# Nanobody design review: a Flavobacteriales Rieske domain-containing protein

The target was a Rieske domain-containing protein from a Flavobacteriales bacterium.

Target sequence: MPRYLIIPIIICTLSLSECRNNSNEHTIPDVRVNIDIDVNLPQYNNLNFIGGWVYLKGGYNGIIVHRSTVDVLAAYERQAPYLVEEGCRIDVDSNGVTCRDHCSGSEWLLFDGQLVKGPAPYPLKQYRSSFDGVRLSIRN

Starting nanobody, numbered sequentially along the chain: QVQLQESGGGLVQPGGSLRLSCAASGDISNALLQGWYRQSPGKQRELVATITSDGVAVHVYSVKGRFTISRENAKNAWYLQMNSLKPEDTGVYYCHALFSDGRQSWGQGTQVTVSS

In silico complex, binder last:
């Protein structure tokens, strides 16, 4: 059975998200996230372009990093916030602008994590990130 | 700060059409997103449609096939053509821009009412 929640989420520049919690079937459990990467490494080259993205290991079921603006690398939880026990991960679409959960058909906009198509009821779960032009730090 | 102004809202019968316009007070050539949100009574503001700097248009599923976002960069303007309007489309519609430096601009909103 389900259960879910959310907080003042909007912080910074782009995100309208989230996170509040009561225990329901669409709530992603919090796990510790403490990741640092150097965006100059070759595997992260896509992050040097606005709209670029990569997958990382970490979080509950993976992380999507998206270069949303000149100063922002947004970090989203890759677990769909829908029937979390099913374990379905979100894939970035070929257009690089939207992403989707193929299990449910839910879709989101990567630039700000907003829901495009249900049945998922929430925006993407977003981790705190900071970026100094070279190093990206992702924390919860 | 670029200011945004909506126009084109109003009262319309179900099945009717409206065209919303957003005019920006200055150059928006550096916008990453130009879009439309709406807020129905008692609900949170939600995305309706947005278009990226590269021209990728995204429409939420509830309006796909009925609404079309478009823009005229030379006029610092973008539009929402709304066809086959339904009572559930009633709300205040806001134009929105996201800029490359992370700033956002919002219009003050225009009322759309779909009612017989």
């Amino acid at each position: 059975m389900p259960r879910y929640l959310i907080i003042p989420i909007i912080i910074c520049t782009l995100s309208l998200s989230e996170c509040r919690n009561n225990s329901n079937e669409h709530t992603i459990p919090d796990v510790r996230v403490n990741i640092d990467i150097d965006v100059n490494l070759p595997q992260y080259n896509n992050l040097n372009f606005i709209g670029g993205w990569v997958y990382l290991k970490g979080g509950y079921n993976g992380i999507i990093v998206h270069r949303s603006t000149v100063d922002v690398l947004a970090a989203y939880e890759r677990q769909a916030p829908y029937l979390v026990e099913e374990g379905c991960r979100i894939d970035v679409d070929s257009n690089g602008v939207t992403c989707r959960d193929h299990c449910s058909g839910s879709e989101w906009l990567l630039f700000d994590g907003q829901l495009v198509k249900g049945p998922a009821p929430y925006p993407l779960k977003q981790y705190r990130s900071s970026f100094d032009g070279v190093r990206l730090s992702i924390r919860n | 700060q670029v200011q945004l102004q909506e126009s084109g809202g109003g009262l319309v019968q179900p099945g009717g059409s409206l065209r919303l316009s957003c005019a920006a007070s200055g150059d928006i050539s550096n916008a990453l997103l130009q879009g439309w949100y709406r807020q129905s009574p008692g609900k949170q503001r939600e995305l309706v449609a947005t278009i990226t700097s590269d021209g990728v248009a995204v429409h939420v599923y509830s309006v796909k096939g009925r609404f079309t976002i478009s823009r005229e960069n030379a006029k610092n303007a973008w539009y929402l053509q709304m066809n086959s309007l339904k009572p559930e489309d009633t709300g205040v519609y806001y134009c929105h821009a996201l800029f490359s430096d992370g700033r956002q601009s919002w219009g003050q909103g225009t009322q759309v009412t779909v009612s017989s």

All structures and binding effects described here were computed and are not experimental findings.

## Round 1: L33I

Binder L33, in CDR1, rested against target F111. The edit L33I was predicted to be very harmful to binding, and the starting design remained the reference, the best design so far. The variant could not be placed on the target with confidence. Isoleucine matches leucine in size but branches closer to the backbone, so the fit against F111 may have depended on shape.

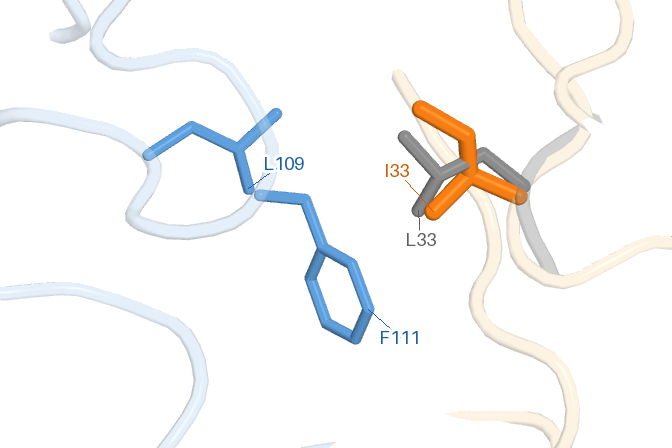
L33I on the earlier pose near target L109 and F111, with the old side chain gray, the new one orange and target residues blue. Throughout, dashed lines are the polar contacts of just the one model drawn; the description keeps to bonds found in a majority of the models.

## Round 2: T52V

In CDR2, binder T52 lay against target V97. As far as predicted binding went, T52V was strongly detrimental and was dropped. No reliable binding mode emerged. Valine nearly duplicates threonine's shape, which pointed to the lost hydroxyl. That group had shown no hydrogen bond to the target, however, so the contacts did not explain the loss.

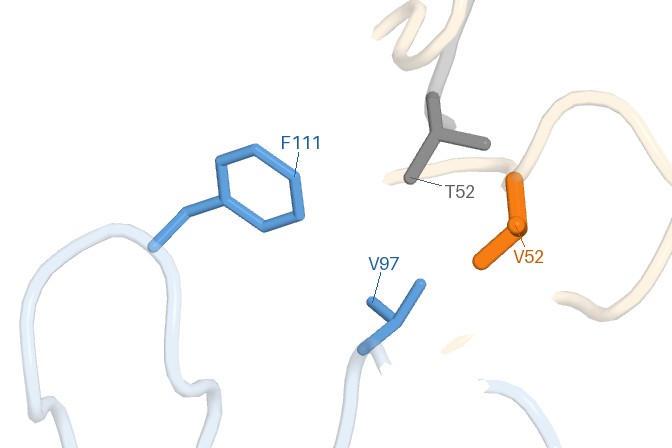
T52V with target V97 and F111.

## Round 3: L32E

Binder L32, in CDR1, contacted target I50 and T69. With the edit L32E, the binder was expected to bind less strongly, and the reference stood. The pose shifted, and E32 made no lasting contact with the target. A carboxylate is costly to remove from water and probably suited the nonpolar surface of I50 poorly.

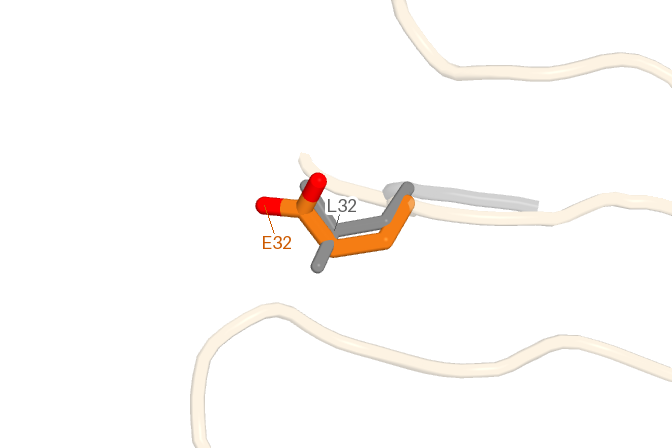
L32E with the old binder laid onto the new pose and no target residue near enough to draw.

## Round 4: V58L

Binder V58, in CDR2, sat against target T98 and V116. For the V58L variant, predicted affinity declined sharply, so valine stayed. The modelled complex had no dependable arrangement. Leucine reaches farther than valine and may have overfilled the space between the chains.

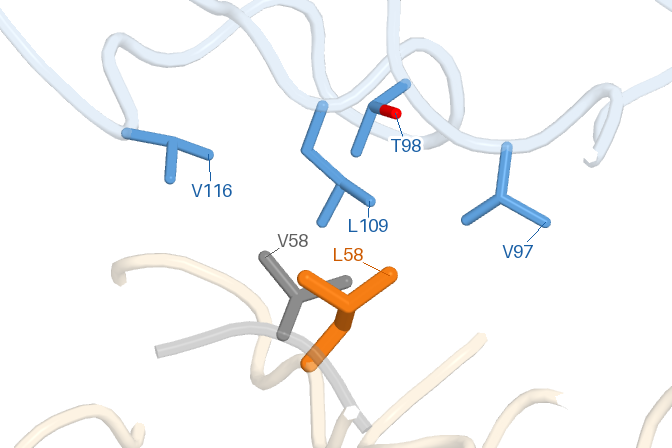
V58L with target V97, T98, L109 and V116.

## Round 5: V56F

Binder V56, also in CDR2, leaned on target V97. The V56F variant was predicted to show much weaker binding than the reference and was set aside. Its position on the target was uncertain. A rigid aromatic ring was probably too bulky for this spot beside the V97 loop.

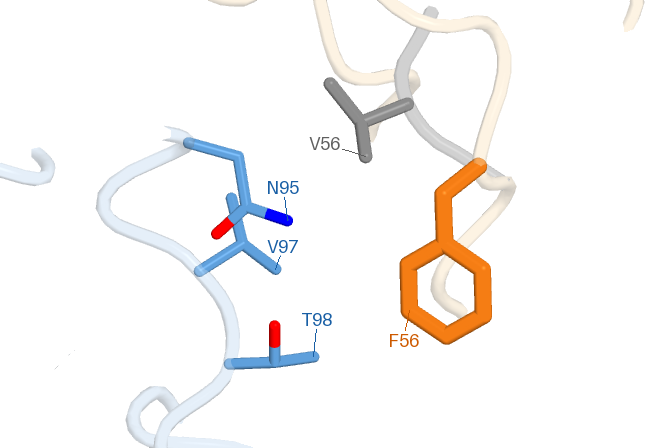
V56F with target N95, V97 and T98.

## Round 6: G102D

In CDR3, binder G102 only grazed target T69. For modelled binding, G102D was very harmful, and the reference was unchanged. No trustworthy pose was found. Aspartate may have been too large here, and its negative charge could have been unfavorable near target D71.

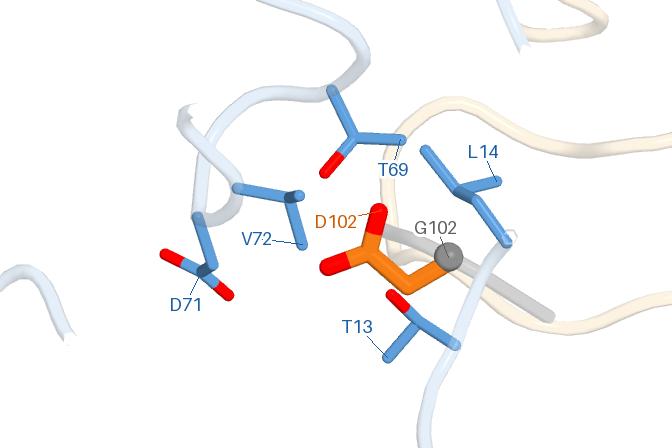
G102D on the earlier pose, with target T13, L14, T69, D71 and V72.

## Round 7: V56I

This round returned to binder V56, the CDR2 partner of target V97. In the prediction, V56I was beneficial to binding, and the variant became the reference. I56 made only glancing contact with target N95 and V97, so the contacts did not account for the gain. Isoleucine keeps valine's branching and adds a single carbon, a modest extension that may have fitted where phenylalanine did not.

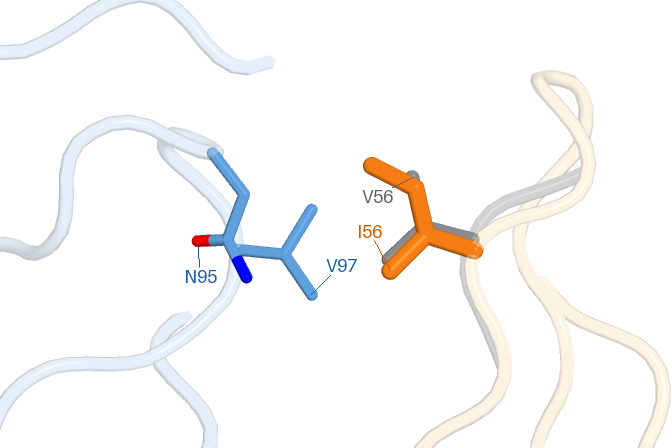
V56I with target N95 and V97.

## Round 8: L32I

Binder L32 had met target I50 and T69 from CDR1. Edited by L32I, the binder was predicted to bind more strongly, and the new reference carried both V56I and L32I. I32 kept the contact with I50 and exchanged T69 for F111, while binder I56 settled against target V97. The gain plausibly came from bridging two hydrophobic side chains, a role for which glutamate had been ill suited.

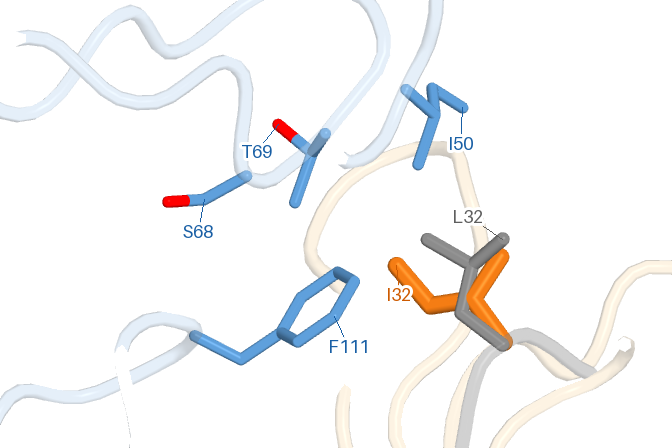
L32I with target I50, S68, T69 and F111.

## Round 9: S100R

Binder S100, in CDR3, formed a main-chain hydrogen bond with the backbone of target V70. For the S100R variant, computed affinity fell steeply, and the edit was discarded. The hydrogen bond disappeared, and R100 merely brushed target I50 and V70. A long, charged side chain among nonpolar neighbors probably kept the backbones from pairing.

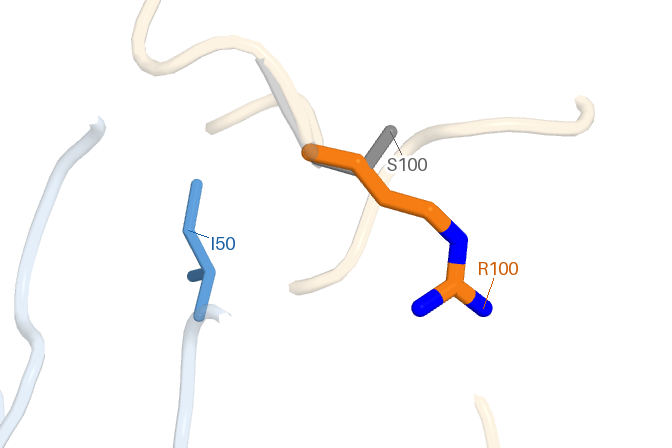
S100R with the old binder laid onto the new pose, near target I50.

## Round 10: D101H

Binder D101, in CDR3, had no persistent contact with the target. The D101H variant was expected to bind far more weakly than the reference and was not kept. It yielded no convincing placement, and no lost contact explained why. Aspartate often stabilizes turns, so it may have shaped the loop that presented S100.

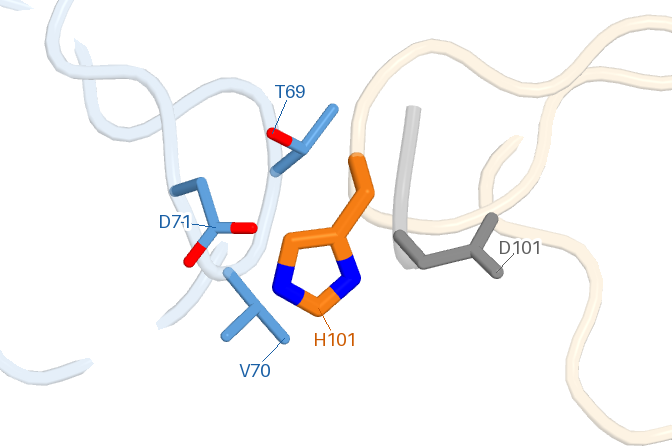
D101H on the earlier pose, with target T69, V70 and D71.

## Round 11: S100L

The edit S100L revisited the CDR3 serine whose backbone bonded to target V70. It was predicted to be harmful to binding, so serine remained. L100 preserved the hydrogen bond and added side-chain contact with V70, but binder I32 lost target I50 and picked up T69. The extra bulk may have disturbed the CDR1 fit. Together with arginine, this suggested that position 100 needed a small side chain.

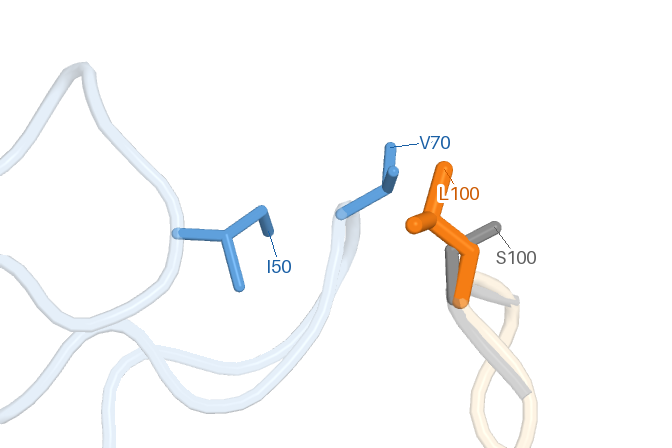
S100L with target I50 and V70.

## Round 12: L98F

Binder L98, in CDR3, lay against target T69. As far as modelled binding went, L98F was detrimental and was not carried forward. F98 still contacted T69, so the contacts offered no clear explanation. The larger, flat ring gained no new partner and may have fitted this strand less comfortably.

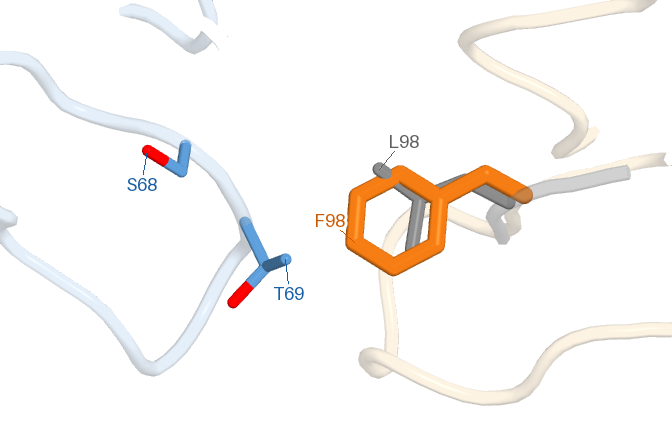
L98F with target S68 and T69.

## Round 13: G102S

Binder G102, in CDR3, still had only slight contact with target T69. With G102S, the binder was predicted to bind more strongly, and the edit joined V56I and L32I in the reference. S102 both nestled against T69 and hydrogen-bonded to it. Serine apparently supplied a polar partner at the right distance, without the size or charge of aspartate.

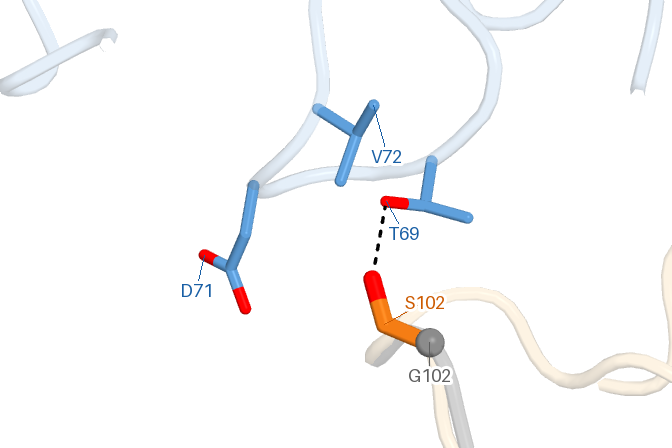
G102S with target T69, D71 and V72.

## Round 14: S102D

The edit S102D replaced the binder serine that now touched and hydrogen-bonded to target T69. Predicted affinity declined greatly, and the reference kept S102. D102 contacted target T69 and V72 but lacked the hydrogen bond. Aspartate had also fared badly against glycine in round 6, so it probably imposed a cost of its own, through size or charge.

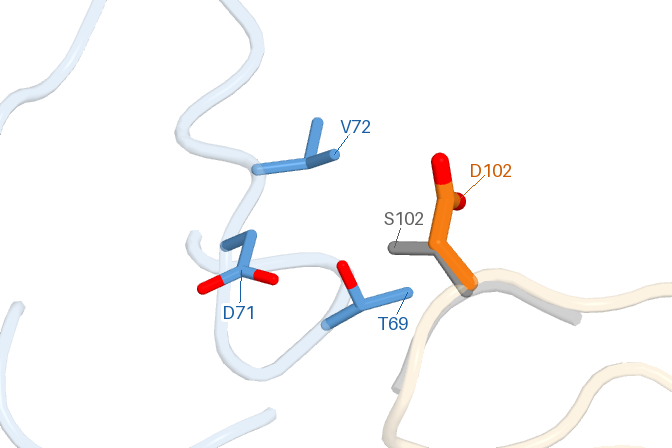
S102D with target T69, D71 and V72.

## Round 15: I32F

Binder I32, in CDR1, spanned target I50 and F111. The I32F variant was computed to bind much more weakly than the reference, which retained isoleucine. No well-defined complex resulted. Hydrophobicity alone seemed insufficient: the site accepted leucine and favored isoleucine, but probably lacked room for a ring.

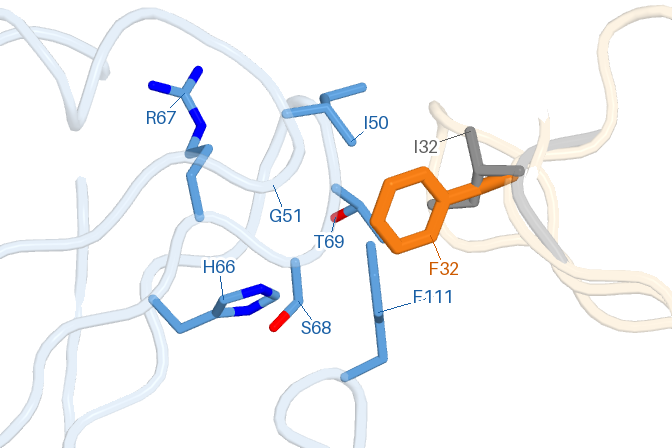
I32F on the earlier pose, with target I50, G51, H66, R67, S68, T69 and F111.

## Round 16: S100R

S100R was tried again, now with S102 present, at the CDR3 position that paired with the backbone of target V70. For predicted binding it was very harmful, and the reference held. This time the variant had no credible pose. The nearby serine did not compensate, supporting the inference that arginine was too large here.

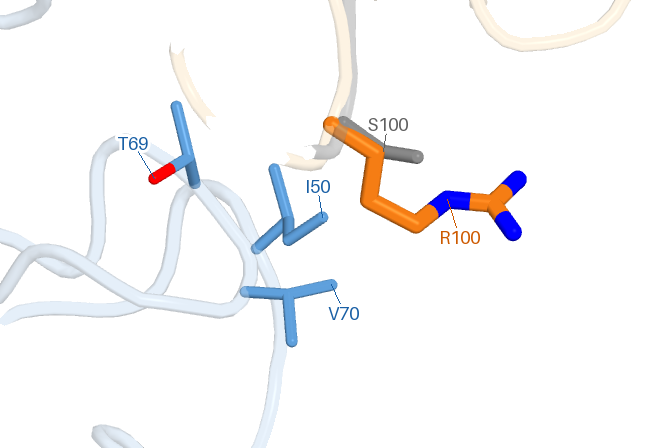
S100R on the earlier pose, with target I50, T69 and V70.

## Round 17: S102N

The edit S102N changed the CDR3 serine that lay against target T69 and hydrogen-bonded to it. In the model it was strongly detrimental to binding, and serine was retained. Like aspartate, N102 contacted target T69 and V72 without the hydrogen bond. Because asparagine is neutral, size and hydrogen-bond geometry explained the pair of results better than charge alone.

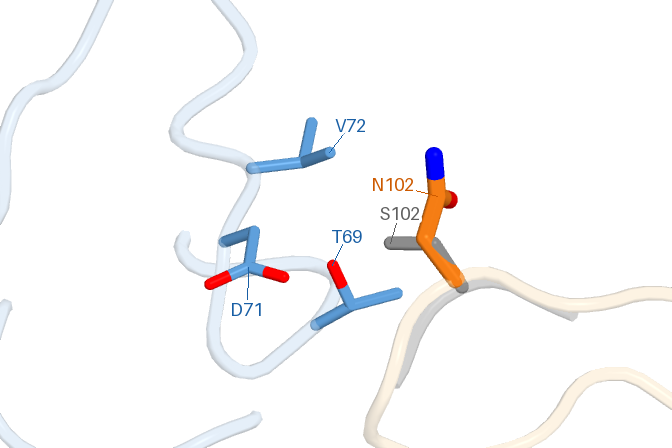
S102N with target T69, D71 and V72.

## The final design and what the target wants

The best design was the round 13 reference, carrying L32I, V56I and G102S. It was predicted to bind far better than the starting nanobody, with a confidently modelled interface.

Final sequence: QVQLQESGGGLVQPGGSLRLSCAASGDISNAILQGWYRQSPGKQRELVATITSDGIAVHVYSVKGRFTISRENAKNAWYLQMNSLKPEDTGVYYCHALFSDSRQSWGQGTQVTVSS

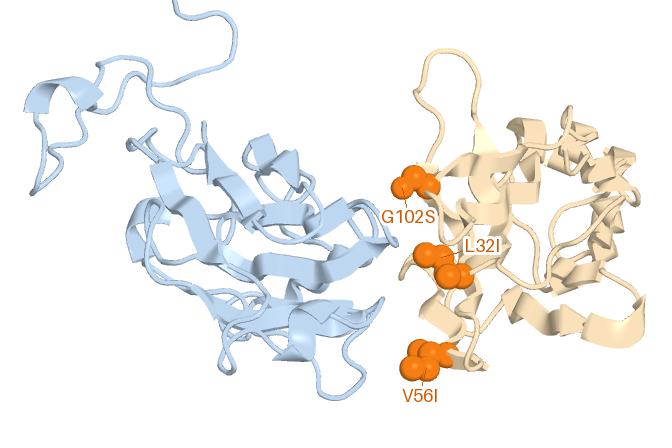
The final complex, with the target pale blue, the binder pale orange and the side chains changed from the start as orange spheres.

In CDR1, the predictions favored aliphatic side chains of particular shapes: isoleucine at binder position 32 against target I50 and F111, and leucine at 33 against F111. In CDR2, they favored compact residues branched near the backbone, with T52 and I56 against target V97, and V58 against target T98 and V116.

In CDR3, they favored L98 against target T69, a small serine at 100 for backbone pairing with target V70, and serine at 102 to hydrogen-bond with T69. Binder D101 was also worth keeping despite having no steady target contact.

Other binder positions contributed contacts but were never edited, so their preferences remained unknown. Y37 hydrogen-bonded to target D112, T50 met target L109, and V60 met target V116. Y61 paired with the backbone of V116 and lay against target K117.

The predictions disfavored aromatic rings at binder positions 32, 56 and 98, glutamate at 32, histidine at 101, and the larger replacements tried for serine at 100 and 102. Even the conservative edits L33I, T52V and V58L carried large predicted costs. Overall, the modelled surface favored small, closely fitted changes over added bulk.